# Minibinder variants against a bacterial EthD family reductase

The target was a bacterial EthD family reductase, or possibly one domain of it. Its binding site consisted of a helical stretch, the loops on either side and part of a strand.

Target sequence: MSGGKDMFKVSVMYPNVDGARFDYDYYRTSHMNLVREHLGEFGLVKTEVEKGVSGGGEAPAPYIGIGTLYFDSADGYDRGIVRWGSVLRADIPNFTNVSPIRQISEILG

Starting minibinder, 89 residues: LYYFVVYLKLTREEKQLLQRVLLEQNPAARAAYDDFLRRARAAEEEHGDDITEEELRMLVAEQVAEDFLYEQPAAAREFMEDFLRRYIQ

This is the structural model for those sequences.
């Protein structure tokens, strides 16, 4: 078990609101390339993109899309966002009209 | 997200004015600015990133304003309608 790092993730969740538009291909390619280009130096190790399917059973998905950014430190995301947040936020209208909710979590297993 | 897009189209000078007005008018935004700046300074000292104090203050003010406009749509609408009326004419 030696050599493991504490790992953290940032969940970026786009609510499934009426009139939501989401360009998944742009998000998973262009936007995530931009994210990796700017946040890689701050400990970003992986990105994932998810398309909402359901909330379970017949319930609608609460989020139309989720981006997950994996970091090797608790503060890497915040440090990167201080430097590059405006660049990354300016790209959001290119793939969605929805404001996301964000959560930074420590991964416990 | 509408008022965040409106903000993105402002000139650099207009954005900086908006940032100052928000921090002057909104105590929660000012508190977030002070807290974020304190944490950003500590991180810069620990990690040795090459950024000046003035640059850091500008980036933190930008971050706080953009988070406000982006994350709080009802408050953002109220603020932006008033700001555009008073300052962009």
């Amino acid at each position: 078990m030696s050599g493991g790092k504490d790992m953290f993730k940032v969940s970026v969740m786009y609510p499934n609101v009426d009139g939501a538009r989401f360009d998944y291909d742009y998000y998973r390619t262009s936007h995530m390339n931009l994210v990796r280009e700017h946040l890689g130096e701050f400990g970003l190790v992986k990105t994932e993109v998810e398309k909402g399917v359901s909330g379970g059973g017949e319930a609608p998905a609460p989020y139309i899309g989720i981006g997950t950014l994996y970091f090797d430190s608790a503060d890497g995301y915040d440090r990167g966002i201080v430097r590059w947040g405006s660049v990354l936020r300016a790209d959001i209208p290119n793939f969605t009209n929805v404001s996301p909710i964000r959560q930074i979590s420590e991964i416990l297993g | 997200l509408y008022y965040f897009v409106v903000y993105l189209k402002l000139t650099r000078e207009e954005k900086q004015l908006l940032q100052r007005v928000l921090l002057e008018q909104n105590p929660a935004a000012r508190a977030a600015y002070d807290d974020f700046l304190r944490r950003a300074r500590a991180a810069e000292e620990e990690h040795g990133d090459d950024i000046t104090e003035e640059e850091l203050r500008m980036l933190v003010a930008e971050q706080v304003a953009e988070d406000f406009l982006y994350e709080q749509p009802a408050a953002a609408r109220e603020f932006m309608e008033d700001f555009l009326r008073r300052y962009i004419q």

At one end of the site, target Asp75, Asp78, Arg79 and Arg83 formed a charged patch beside the hydrophobic Val82, facing the binder's third helix. The binder's fourth helix ran from target Val82 past Ser86 and Arg89 to Ser99, Pro100 and Arg102, while its N-terminal end lay near target Ala90 and Pro93. All structures and outcomes here were predicted by computation, and none was measured. Each mutant was made from the best design so far.

1. H47R came out behind the starting design in the prediction. Binder His47, in the third helix, had hydrogen-bonded to target Asp75 and rested against Arg79. The mutant could not be placed reliably on the target, so its contacts were unknown. A long, positive side chain may have been unwelcome so near target Arg79.

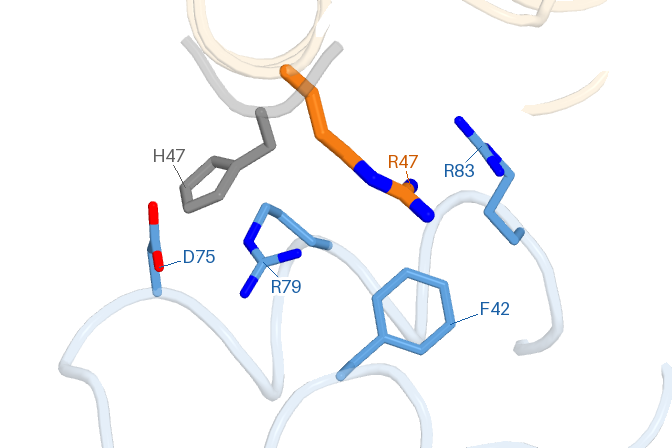
H47R beside target Asp75, Arg79 and Arg83, with the old side chain in gray, the new one in orange and target residues in blue. Here and below, any dashes link polar atoms that lie close in one sampled model; the discussion ignores those that don't recur across predictions.

2. With D67G and Y70R together, predicted binding was far weaker. In the binder's fourth helix, Asp67 had formed a salt bridge with target Arg102, while Tyr70 lay against target Ile92, Ser99 and Pro100. No dependable bound structure emerged. Glycine may have loosened the helix, or arginine may have suited that largely nonpolar patch poorly.

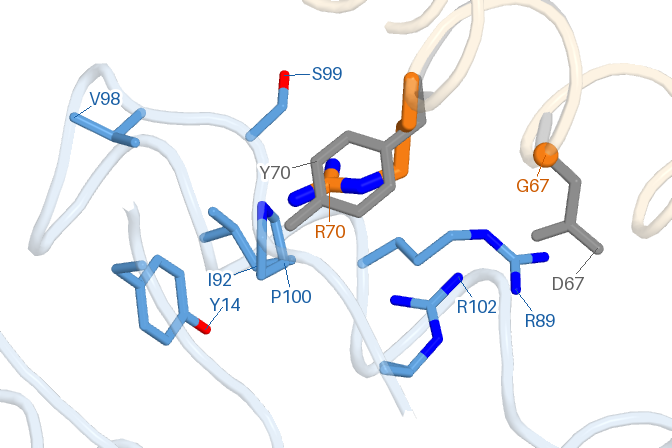
D67G and Y70R, overlaid on the earlier design's pose, near target Arg89, Ile92, Ser99, Pro100 and Arg102.

3. L56K ranked far worse. Binder Leu56, in the fourth helix, had only grazed target Val82, and the mutant's position was uncertain, so the contacts did not explain so large a drop. The leucine may have supported the binder's own fold.

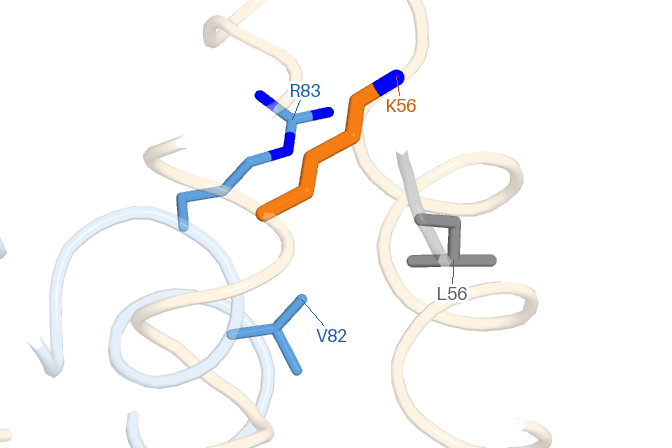
L56K, overlaid on the earlier design's pose, near target Val82 and Arg83.

4. Computed binding went down sharply with F4A and A43D. Binder Phe4, in the first helix, had leaned on target Arg89, and binder Ala43, in the third, on target Arg79. The prediction settled on no clear binding mode. Either the lost aromatic surface or a new acid near the target's aspartates could have been responsible.

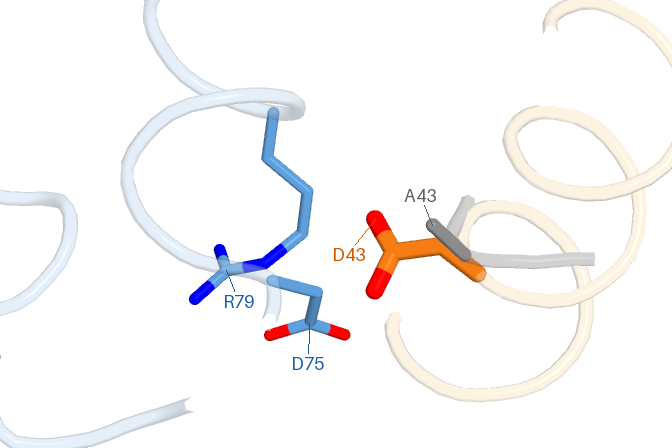
A43D with target Asp75 and Arg79.

5. D50G with L59E came out far behind in the prediction, leaving the starting design as the best so far. Binder Asp50, in a loop, had only brushed target Arg83, whereas binder Leu59, in the fourth helix, covered target Val82 and Arg83. The new complex was too uncertain to read. Putting a charge against valine was a plausible cost, though the glycine could also have unsettled the loop.

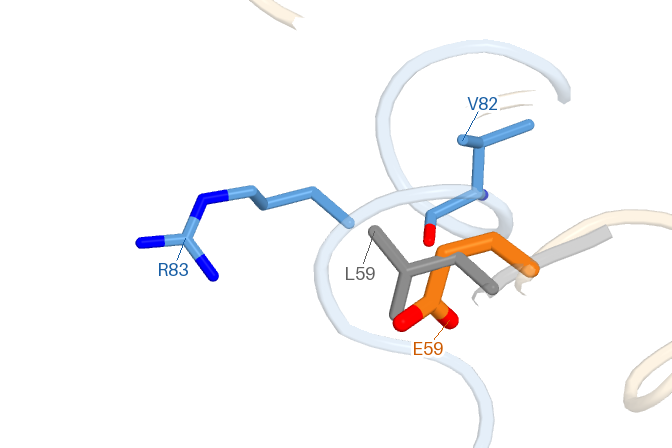
L59E with target Val82 and Arg83.

6. Q63N made predicted binding far stronger and was carried forward. Binder Gln63, in the fourth helix, had hydrogen-bonded to target Arg89. Asparagine, shorter by one methylene, kept that bond, added hydrogen bonds to the backbone of target Ile81 and Val82, and nestled against Ile81. The shorter reach probably set its amide at a better distance from the target helix. Elsewhere, binder Asp49 gained a salt bridge to target Arg79, and binder Ile51 left target Arg83.

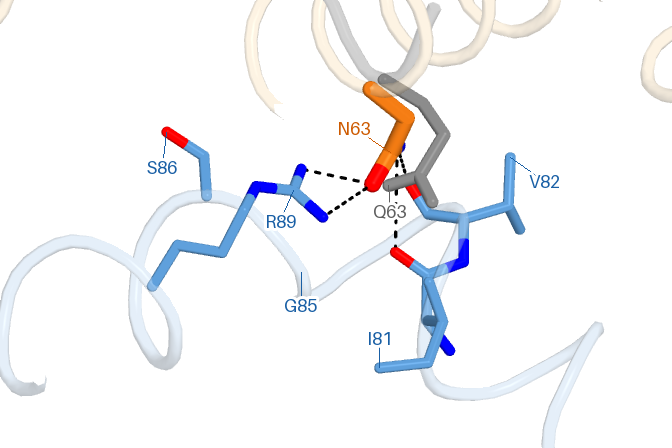
Q63N with target Ile81, Val82, Gly85, Ser86 and Arg89.

7. The modelled interface deteriorated badly with H47D and E66W. Binder Asp47 formed a salt bridge with target Arg79 but lacked the histidine's hydrogen bond to Asp75. In the fourth helix, binder Trp66 lay across target Ser86, Arg89 and Ala90, giving up the glutamate's hydrogen bond to Ser86 and salt bridge to Arg89. Among other shifts, binder Leu59 came off target Val82. The new contacts apparently could not replace the old, though neither substitution was tested alone.

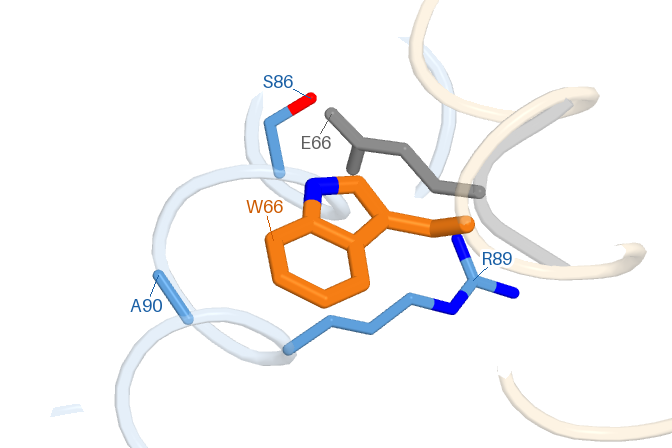
E66W with target Ser86, Arg89 and Ala90.

8. D67T left computed binding about the same, and the best design so far stood. Binder Asp67 had formed salt bridges with target Arg89 and Arg102, which threonine scarcely reached. The bridge from binder Asp49 to target Arg79 also disappeared. These charge pairs seemed to add little, as is common where water competes for the charges.

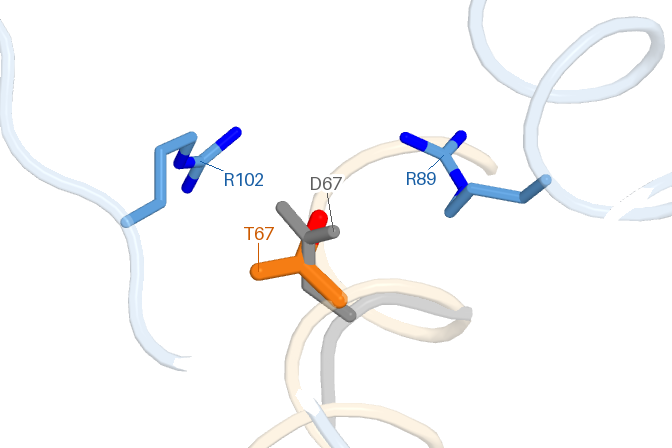
D67T with target Arg89 and Arg102.

9. D67Y, at the same position, ranked worse. Tyrosine also gave up the salt bridges and only skimmed target Ile81, Arg89 and Arg102. Farther away, binder Phe36 and Arg39 lost target Asp78, and binder Glu44 lost target Arg83. Since threonine had been tolerated, the likelier cause was a bulky ring shifting how the binder sat.

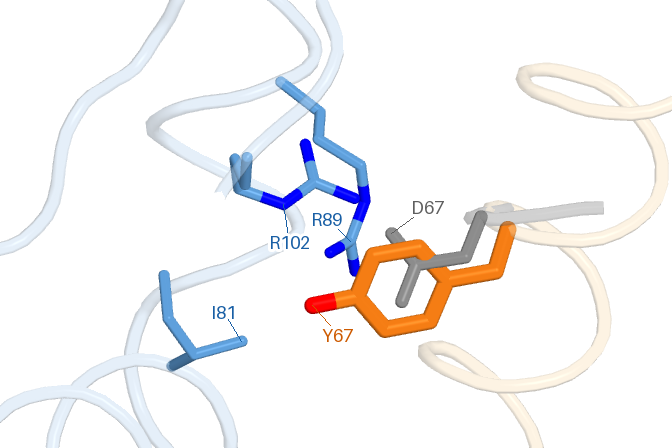
D67Y with target Ile81, Arg89 and Arg102.

10. E44M and E46K, both in the third helix, came out ahead in the prediction and were kept. Binder Met44 traded the glutamate's salt bridge with target Arg83 for packing against Arg79 and Val82. Binder Glu46 had sat near the like charge of target Asp75, and lysine turned that repulsion into a salt bridge. Binder Asp49 lost a bridge to target Arg83. Better charge matching, added nonpolar contact or both could have explained the gain.

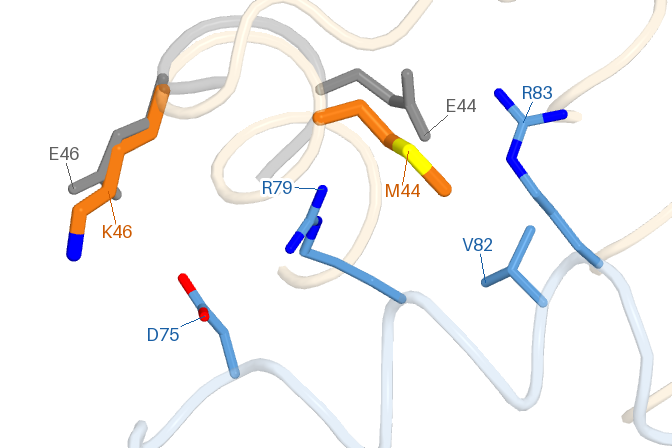
E44M and E46K with target Asp75, Arg79, Val82 and Arg83.

11. Predicted binding was weaker with R39N and A43H, also in the third helix. Binder Arg39 had formed a salt bridge with target Asp78, which asparagine hardly reached. Binder His43 kept the alanine's contacts with target Asp75 and Arg79 and added a hydrogen bond to Asp75, but binder Phe36 came away from target Asp78. Histidine may have crowded a close fit, although the two effects could not be separated.

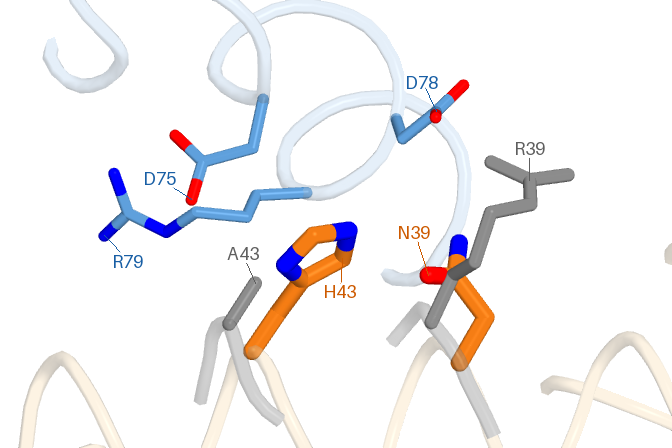
R39N and A43H with target Asp75, Asp78 and Arg79.

12. The mutant carrying R39H and E62S ranked worse. Binder His39 found no lasting partner in place of target Asp78, and binder Ser62, in the fourth helix, kept little of the glutamate's packing against target Ser86. The salt bridge between binder Lys46 and target Asp75 also went. Several modest losses may have added up.

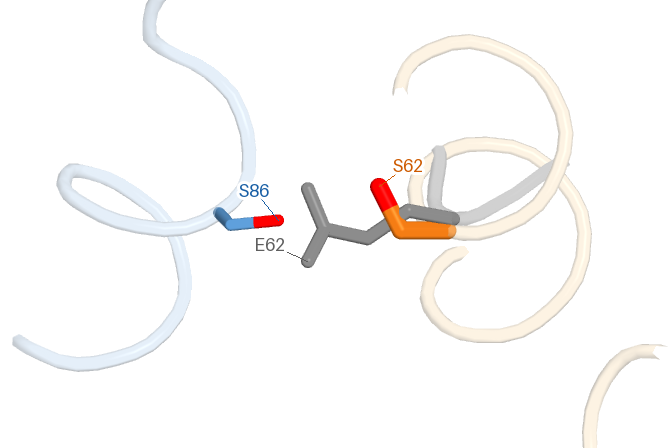
E62S with target Ser86.

13. With A43D and D67W, computed binding went down steeply. Binder Asp43 still touched target Asp75 and Arg79 but brought its negative charge close to Asp75 and Asp78. Binder Trp67 lost the bridges to target Arg89 and Arg102 and held no stable contact, while binder Leu1 and Phe36 slipped off target Pro93 and Asp78, respectively. Repulsion would have been consistent with mutant 4, and excess bulk with mutant 9.

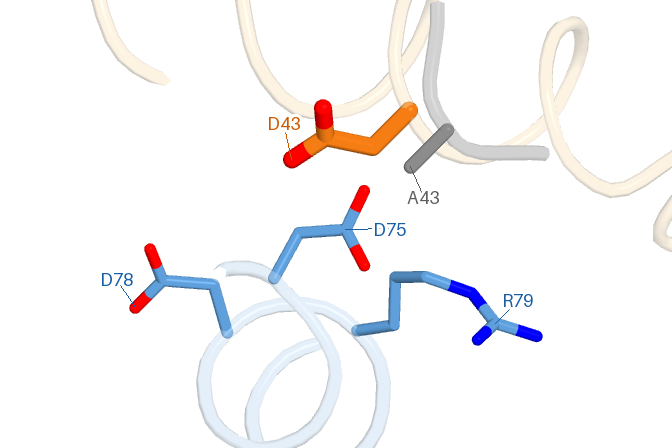
A43D with target Asp75, Asp78 and Arg79.

14. D67T with Y70I improved the modelled interface, and both were carried forward. Thr67 again made only glancing contact with target Arg89 and Arg102. Binder Ile70 kept the backbone hydrogen bond to target Ser99 and the contact with Pro100, but leaned on Arg89 instead of Ile92 and Ser99. Binder Leu1, Phe4 and Pro73 gained target Ile92, Ala90 and Ser99, respectively, while binder Asn63 lost its packing against target Ile81. Because D67T alone had been neutral in an earlier design, Y70I was the likelier source of the gain, perhaps by letting its neighbors settle closer.

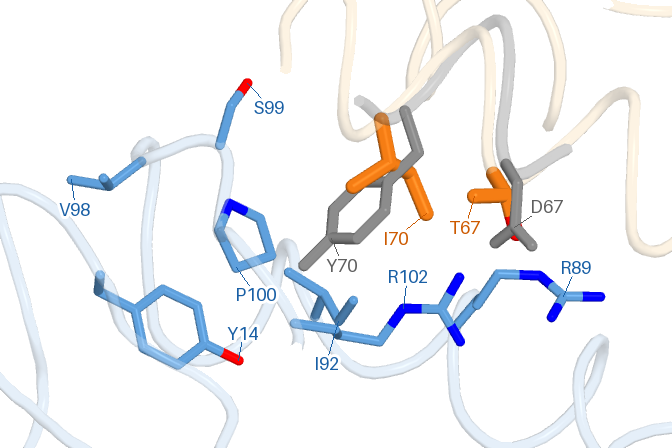
D67T and Y70I with target Arg89, Ile92, Ser99, Pro100 and Arg102.

15. R39K came out about level in the prediction and was not adopted. Binder Lys39 kept the positive charge but only brushed target Asp78, losing the arginine's salt bridge. That bridge therefore seemed dispensable, and its loss alone was unlikely to explain mutants 11 and 12.

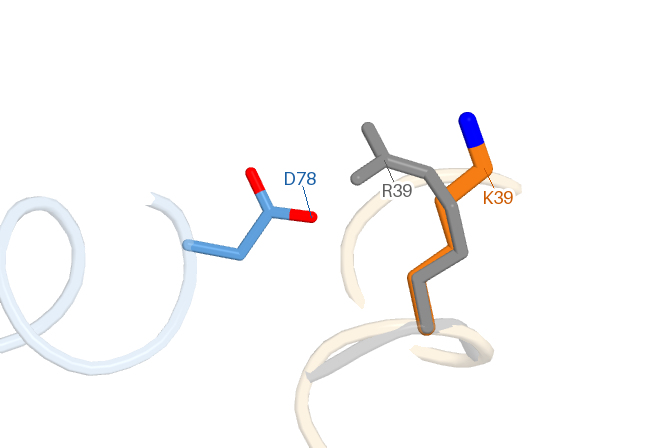
R39K with target Asp78.

16. E71W and P73Q together weakened predicted binding. In the fourth helix, binder Trp71 replaced the glutamate's salt bridge to target Arg102 with packing against Pro100 and Arg102 and a hydrogen bond to the Pro100 backbone. In the fifth, binder Gln73 hydrogen-bonded to target Ser99, where proline had rested. The contacts alone did not explain the decline. The charge pair or the proline's rigidity may have been worth more than what replaced it.

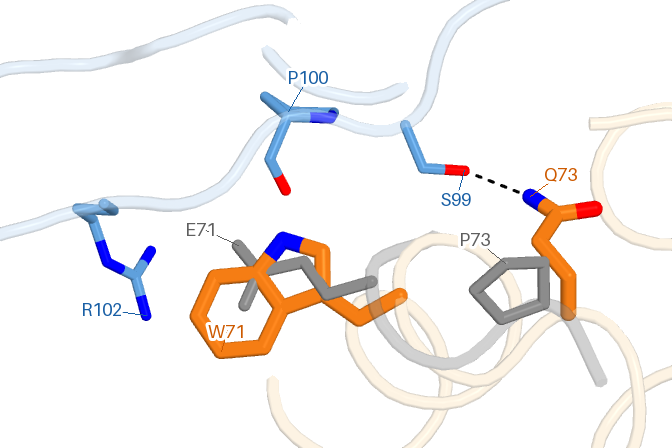
E71W and P73Q with target Ser99, Pro100 and Arg102.

17. A43H with E66M fell behind in the prediction. Binder His43 stayed against target Asp75 and Arg79 and hydrogen-bonded to Asp78. Binder Met66 still lay on target Ser86 and Arg89, but without the glutamate's hydrogen bond and salt bridge. Despite some gains elsewhere, binder Leu1 lost target Ile92 and binder Met44 lost target Val82. Crowding at position 43 or the missing polar bonds at 66 could have been the cause, echoing mutants 11 and 7.

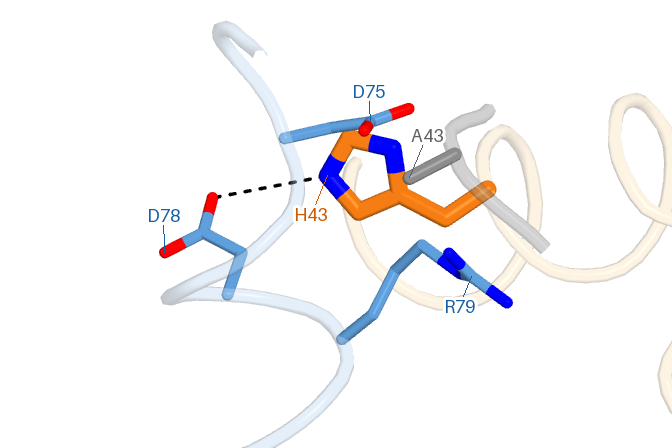
A43H with target Asp75, Asp78 and Arg79.

The best design overall was mutant 14, which carried Q63N, E44M, E46K, D67T and Y70I. It ranked far better than the start, and its interface was predicted with confidence.

Final sequence: LYYFVVYLKLTREEKQLLQRVLLEQNPAARAAYDDFLRRARAAMEKHGDDITEEELRMLVAENVAETFLIEQPAAAREFMEDFLRRYIQ

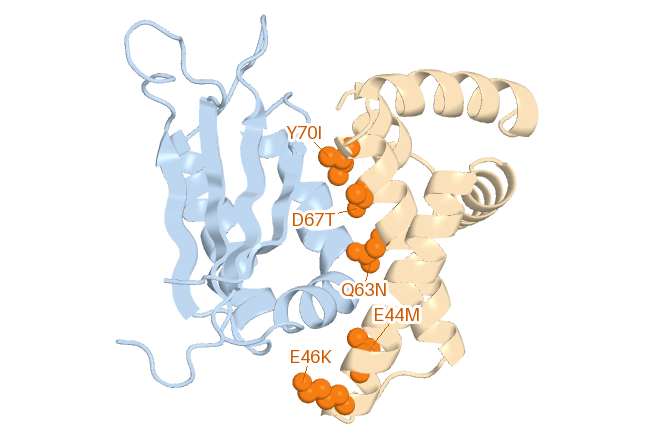
The whole final complex, with the target in pale blue, the binder in pale orange and the side chains that differ from the start as orange spheres.

At the center of the site, the predictions favored well-placed polar groups. The clearest case was binder Asn63, whose short amide reached the backbone of target Ile81 and Val82 as well as Arg89. Beside it, binder Glu66 bonded to target Ser86 and Arg89, and binder Glu71 paired with target Arg102. Around these, the best-ranked design used nonpolar side chains: binder Phe36, Met44 and Leu59 on target Val82, binder Ile70 on target Arg89 and Pro100, and binder Leu1 and Phe4 around target Pro93. Near target Asp75, the favored binder combination was a small Ala43, a positive Lys46 and a hydrogen-bonding His47. The salt bridges from binder positions 39 and 67 appeared optional.

Single substitutions argued against arginine at binder position 47, lysine at 56 and a bulky aromatic at 67. With less certainty, because the changes came in pairs, the predictions also favored avoiding acidic or large residues at 43, charges at 59 and 70, loss of the ring at 4, and nonpolar replacements for the glutamates at 66 and 71.